# Reading the interface of a minibinder for the toxin CcdB

The starting design is a 92-residue minibinder, with a short strand near its N terminus followed by helices. It has no well-defined predicted position on its target, the toxin CcdB. All structures and binding outcomes here are computed, not measured.

Target sequence: MPYLLDVQSDLLYGLETRVVVPLRRRDRFPAERLPDRLTPVFDIEGTACLMETPKLATVPLRLLKNPVVSLADSQTVITNALDFLFQGY

Starting design: SEPGYPYSAEEFKENNMEAAERRIREPGDSPEELELARLARIFLRLLEEAEEAGDTEAESELILSFVYALVSQEGVRAFKRFVARYERRKAQ

Computed backbone of the complex, before any changes:
């Protein structure tokens, strides 16, 4: 697991915790396993990483320092994965 | 105001180790604080063992289970249950 993806809205500033999702290397999954709406894949610093949406966790904000990049261009993909997790559609 | 900030898992691990070390160094006086300090010692020992074994999945499990104990008593109880199950798996 090379990364943790902070999926909590910036509009919730002032909270001491953040919701994160593990990003695991795509090559740790069978090649036949296709990414889907629940588990999209992102390129992070040259590594294809799968978002393991069902494995979300809560962490203290003070332990998250210096994000490596921004995935703002992929916001819709991230929110669609979360919507699918919670609503099933 | 949008989600989508990835953070290094290695840096997060290091931050968790520092938080655990602080709890051990400055444990406080209440039973709850002393229990967290005890669990922090266990966390660091198990994390070192997982690192030496090259078991990155165990490292991730340990970190994400321990971090919840830093923010709540439910997290403390959950980490205690996790440790018990984790130690049983290792003994097999």
């Amino acid at each position: 697991m090379p990364y943790l993806l902070d999926v909590q809205s910036d509009l919730l500033y002032g909270l001491e915790t953040r919701v994160v999702v593990p990003l695991r290397r795509r090559d740790r999954f069978p090649a036949e396993r296709l990414p889907d709406r629940l588990t999209p894949v992102f390129d992070i610093e040259g590594t294809a990483c799968l978002m393991e949406t069902p494995k979300l966790a809560t962490v203290p904000l003070r332990l998250l320092k210096n994000p490596v990049v921004s995935l703002a261009d992929s916001q819709t993909v991230i929110t669609n994965a979360l919507d699918f997790l919670f609503q099933g559609y | 105001s949008e989600p989508g900030y990835p953070y290094s898992a290695e840096e997060f691990k290091e931050n968790n180790m520092e938080a655990a070390e602080r709890r051990i160094r400055e444990p406080g006086d209440s039973p709850e604080e002393l229990e967290l300090a005890r669990l922090a010692r266990i966390f660091l020992r198990l994390l070192e063992e997982a690192e030496e074994a090259g078991d990155t999945e165990a490292e991730s499990e340990l970190i994400l289970s321990f971090v919840y104990a830093l923010v709540s008593q439910e997290g403390v109880r959950a980490f205690k249950r996790f440790v018990a199950r984790y130690e049983r798996r290792k003994a097999q």

Each edit is made to the incumbent, the best binder so far.

## 1. Y7M and E11D

The predicted consequence of Y7M with E11D is weakened binding. The binder's strand loses an aromatic ring, and an acid in its first helix is shortened. Neither design docks convincingly, so contacts cannot explain the loss, and the start remains the incumbent.

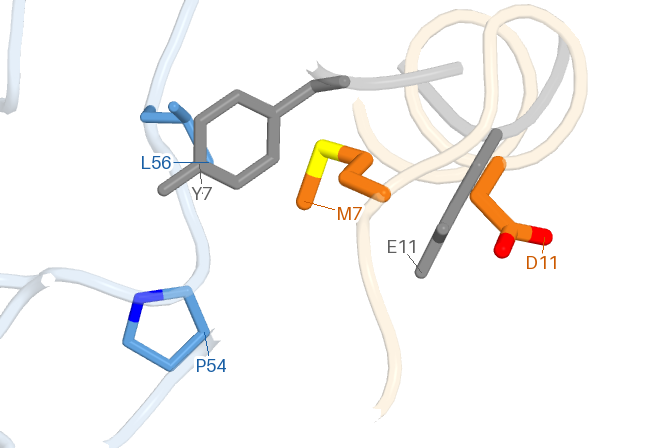
Y7M and E11D, with the old binder overlaid on the new pose: old side chains are gray, new ones orange, and target Pro54 and Leu56 blue. Throughout, dashed lines are the polar contacts of just the one model drawn; the description keeps to bonds found in a majority of the models.

## 2. S60F

The S60F variant is predicted to keep about the same affinity. An aromatic ring replaces a small hydroxyl in the third helix, but the binder's placement stays uncertain. Serine is retained.

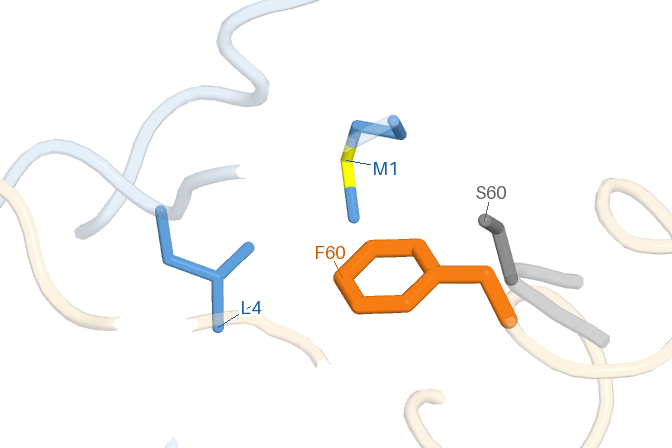
S60F, with target Met1 and Leu4.

## 3. Y68G

In silico, the Y68G variant's affinity improves over the incumbent, and the edit is carried forward. The binder now settles into a defined pose, although its Gly68, in the third helix, makes no consistent contact with CcdB. Possibly the bulky tyrosine was obstructing that pose.

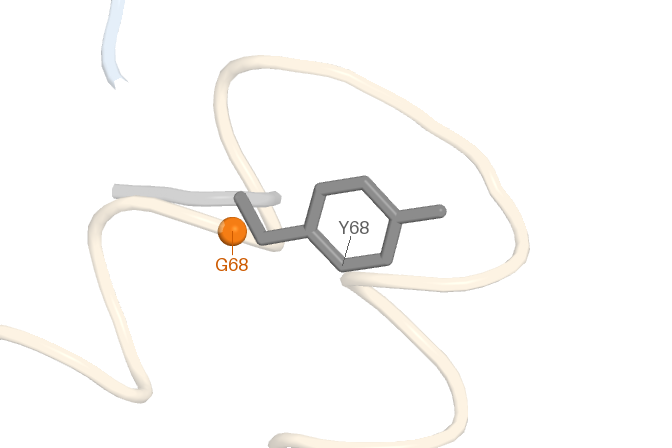
Y68G, with no target residue near enough to draw.

## 4. E2L

The E2L variant brings no predicted gain and no loss. In the binder's N-terminal loop, Glu2 lies against target Gln75 and hydrogen-bonds to it through the backbone. Leucine meets target Thr79 instead, while binder Pro6 picks up target Tyr3. The trade appears even, and the incumbent stands.

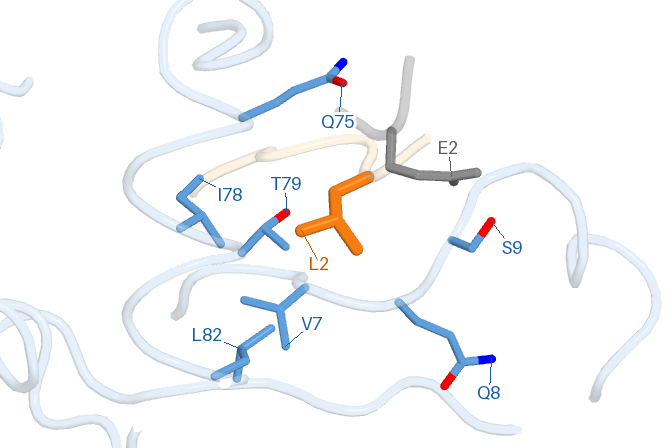
E2L, with target residues including Gln75, Ile78 and Thr79.

## 5. N16L

With the incumbent as the baseline, N16L raises predicted affinity. Asn16, in the binder's first helix, only grazes target Leu63, whereas leucine rests against it. Matching an exposed hydrophobic side chain with another probably accounts for the gain, though binder Pro3 also gains contact with target Gln75. The edit is kept.

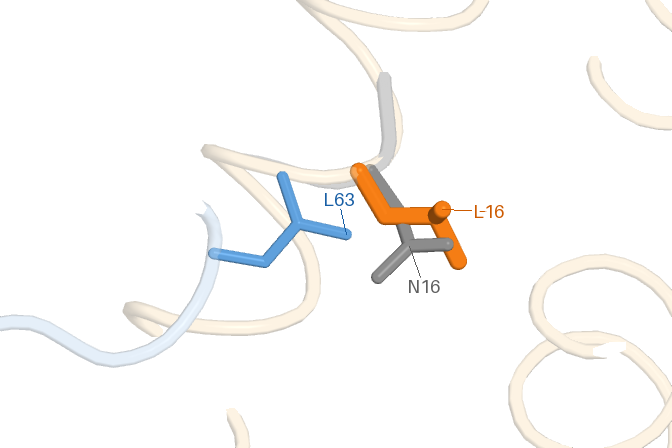
N16L, with target Leu63.

## 6. S8E and V67F

The computed consequence of S8E with V67F is greatly weakened binding, and both are dropped. Binder Ser8 had brushed target Pro2, Tyr3 and Val68 from the strand, while Val67 in the third helix lay against target Val59 and Pro60. Now no reliable pose remains. A charge beside nonpolar groups or an oversized ring could each be responsible.

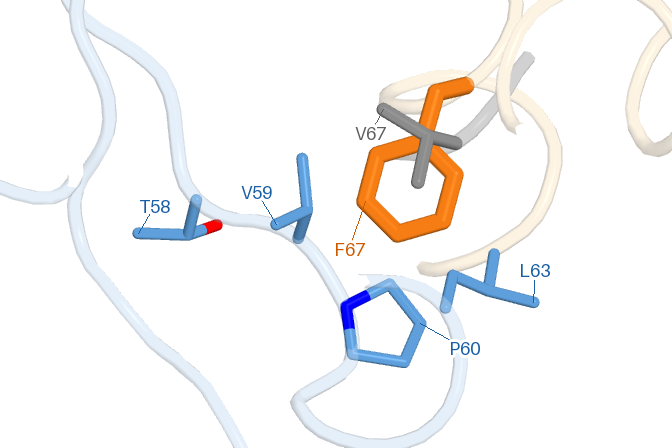
V67F, with target Thr58, Val59, Pro60 and Leu63.

## 7. V71G

The V71G variant loses predicted affinity. Val71, in the binder's third helix, covers target Thr17, Thr58, Val59 and Pro60, and glycine holds none of these contacts. Lost packing is the likely cause, perhaps with a less stable helix. Valine stays.

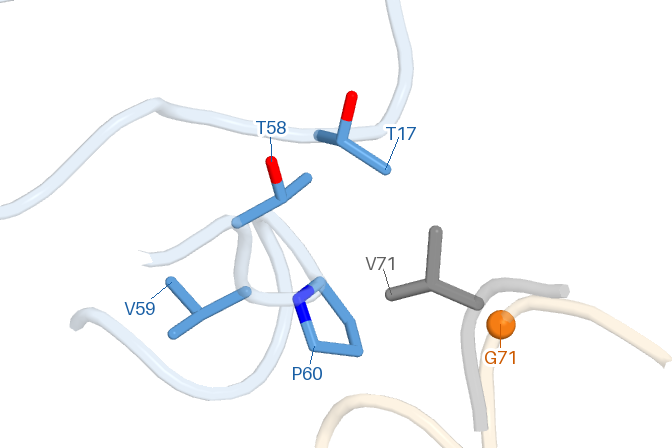
V71G, with target Thr17, Thr58, Val59 and Pro60.

## 8. E2K and Y5M

In silico, affinity with E2K and Y5M is on par with the incumbent, which stands. Lysine removes the like-charge pairing of binder Glu2 with target Asp10 but makes only glancing contacts. In the binder's strand, Met5 preserves the tyrosine's backbone hydrogen bond with target Asp6 and its packing against target Pro67 and Ser70, suggesting that the ring is dispensable.

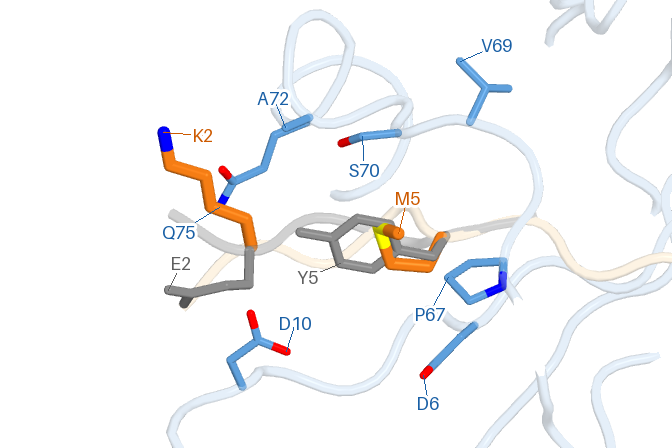
Y5M and E2K, with target residues including Asp6, Asp10, Pro67 and Ser70.

## 9. N15D and L16F

The variant with N15D and L16F is one to drop: it is predicted to bind far worse. Binder Asn15 had touched target Leu63 and hydrogen-bonded to its backbone; aspartate forms a salt bridge with target Lys65 instead. Binder Phe16 still reaches Leu63.

Elsewhere, binder Phe12 loses target Leu64, and binder Val71 loses target Thr58 and Val59. New contacts with target Lys55 and Ala57 apparently fail to compensate. Either edit could drive this shift.

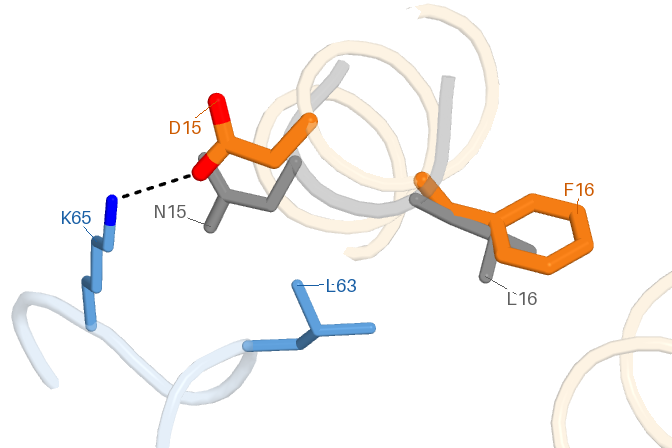
N15D and L16F, with target Leu63 and Lys65.

## 10. A19K

Against the incumbent, A19K lowers predicted affinity and is discarded. Ala19, in the binder's first helix, just reaches target Leu63. Lysine brings a positive charge close to target Arg62, so repulsion is a plausible explanation.

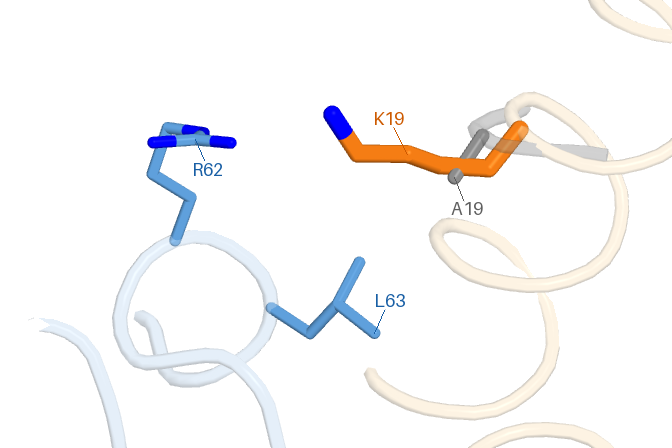
A19K, with target Arg62 and Leu63.

## 11. N15I

The modelled consequence of N15I is much weaker binding, so asparagine stays. Isoleucine contacts target Leu63 and Lys65, but its side chain cannot hydrogen-bond to the Leu63 backbone, and binder Val71 again loses target Thr58 and Val59. Aspartate also lacks a side-chain donor, which suggests that the asparagine amide helps seat the binder's helices.

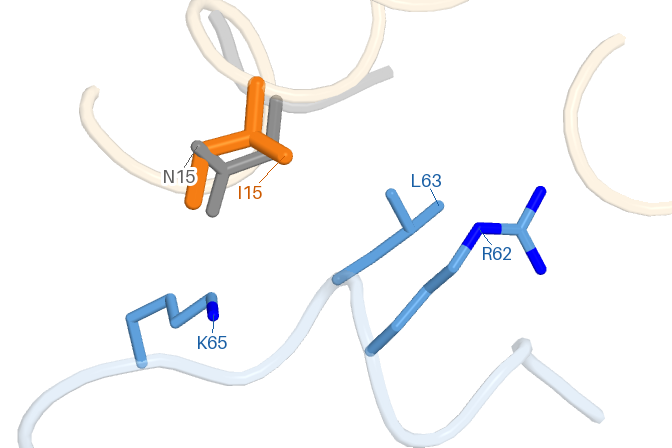
N15I, with target Arg62, Leu63 and Lys65.

## 12. E2R and G4P

The variant with E2R and G4P keeps its predicted affinity, and neither edit is adopted. Binder Arg2 replaces an unfavorable approach to target Asp10 with packing and forms a salt bridge with target Asp6, but sits near target Arg18. Binder position 4 switches its backbone hydrogen bond from target Asp6 to Leu71, and the proline touches target Leu71, Gln75 and Ile78. The loop seems to have several comparable arrangements.

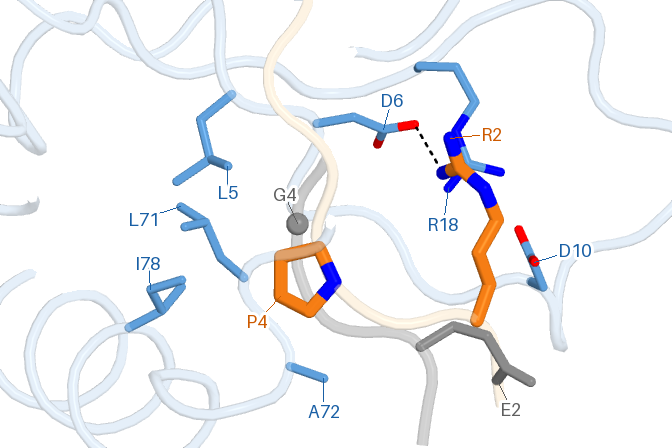
G4P and E2R, with target residues including Asp6, Asp10, Arg18 and Leu71.

## 13. E2L and P6V

In silico, affinity with E2L and P6V improves greatly over the incumbent, and both are carried forward. Binder Leu2 removes the acid near target Asp10, nestles against target Val7 and Ile78, and hydrogen-bonds through its backbone to target Gln75. Binder Ser1 gains hydrogen bonds to target Ser9 and Asp10, although some contacts with target Asp6 and Gln75 are lost.

In the strand, binder Pro6 already occupied a hydrophobic patch and paired with the backbone of target Val68. Valine supplies the backbone NH that proline lacks and pairs with both Val68 and Val69, while exchanging target Leu5 for Tyr3 and Leu23. Better strand pairing is an attractive explanation. However, E2L alone was neutral only in an earlier background, and P6V is not isolated, so the credit belongs to the pair.

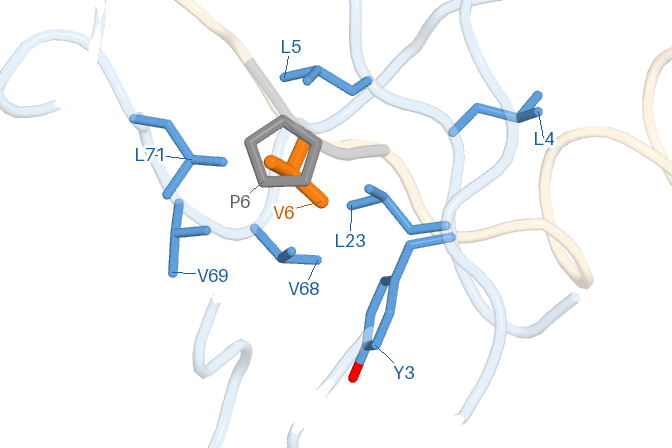
P6V, with target residues including Tyr3, Leu23, Val68 and Val69.

## 14. V6A

The V6A variant shows no computed gain and no loss, so valine stays. Alanine gives up packing against target Tyr3, Leu23, Ile44, Val68, Val69 and Leu71, yet retains the backbone hydrogen bonds with Val68 and Val69. The main chain therefore appears to matter more here than side-chain bulk.

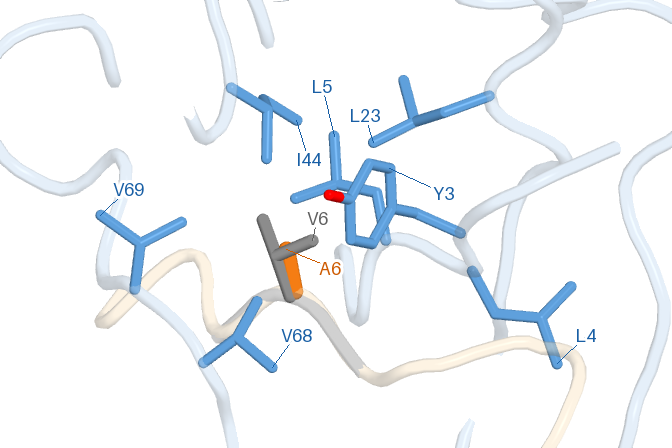
V6A, with target residues including Leu23, Ile44, Val68 and Val69.

## 15. V67A

With the incumbent as the baseline, V67A raises predicted affinity and is kept. Alanine touches target Val59 just as valine did, and binder Leu64 now reaches target Ala57. A smaller side chain may let the third helix settle closer, consistent with the poor showing of the design containing V67F.

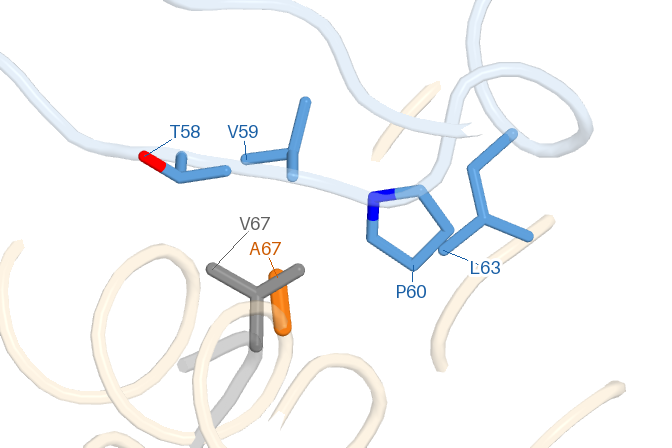
V67A, with target Thr58, Val59, Pro60 and Leu63.

## 16. E57D

The expected consequence of E57D is preserved binding. Glu57, in the binder's third helix, forms salt bridges with target Arg24 and Lys55, while the shorter aspartate reaches only Arg24. The lysine bridge seems to add little. The incumbent stands.

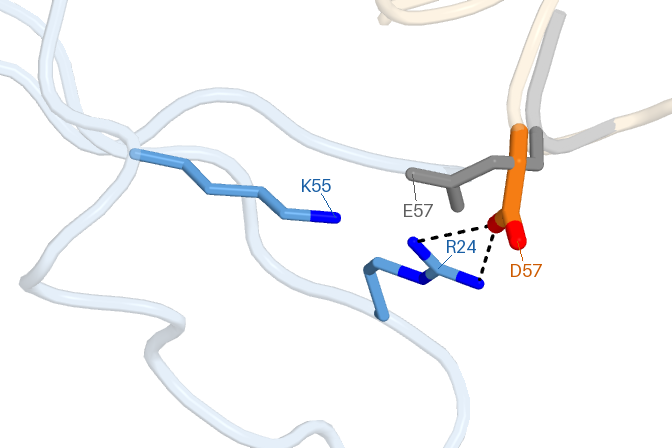
E57D, with target Arg24 and Lys55.

## 17. A9Y

The A9Y variant is predicted to keep its affinity and is not adopted. At the start of the binder's first helix, either residue lies against target Met1, Pro2 and Tyr3 and shares a backbone hydrogen bond with Pro2. The ring finds no new partner, and binder Ser60 loses touch with target Met1.

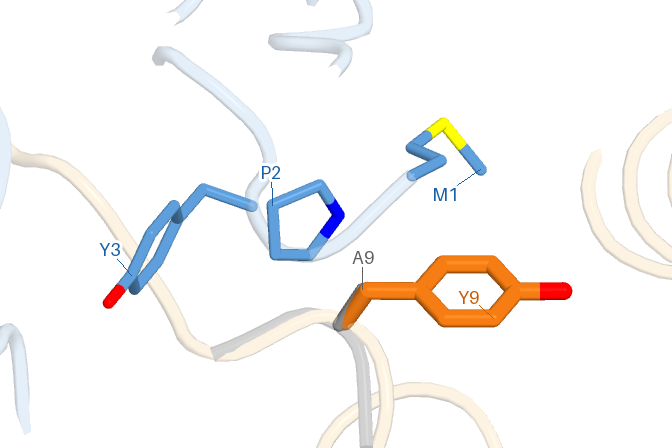
A9Y, with target Met1, Pro2 and Tyr3.

## What CcdB wants from a binder

The best design overall is design 15, which carries E2L, P6V, N16L, V67A and Y68G. It has a confidently modelled interface and is predicted to bind far better than the start.

Final design: SLPGYVYSAEEFKENLMEAAERRIREPGDSPEELELARLARIFLRLLEEAEEAGDTEAESELILSFAGALVSQEGVRAFKRFVARYERRKAQ

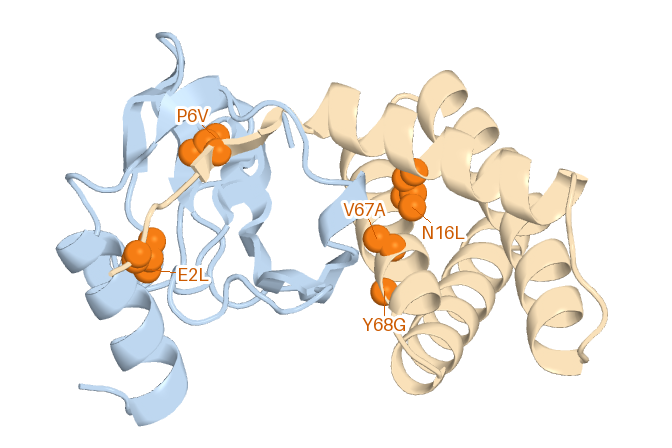
The final complex, with CcdB pale blue, the binder pale orange, and side chains that differ from the start as orange spheres.

The predictions favor a binder whose N-terminal stretch pairs with the target backbone: Tyr5 with target Asp6, Val6 with target Val68 and Val69, Tyr7 with target Leu4, and Ala9 with target Pro2. Side chains at binder positions 5 and 9 have some latitude. Valine or alanine serves at position 6, alongside leucine at position 2.

In the binder's first helix, they favor asparagine at 15 to bond with the backbone of target Leu63, and leucine at 16 to cover that residue, with binder Phe12 packing alongside. In the third helix, they favor small residues at 67 and 68, and valine at 71 against target Thr58 through Pro60. Either acid suits binder position 57, opposite target Arg24.

They argue against losing the amide at binder position 15, placing a positive charge at 19, or stripping the side chain from 71. The combinations S8E with V67F, N15D with L16F, and Y7M with E11D are also disfavored, though only as pairs.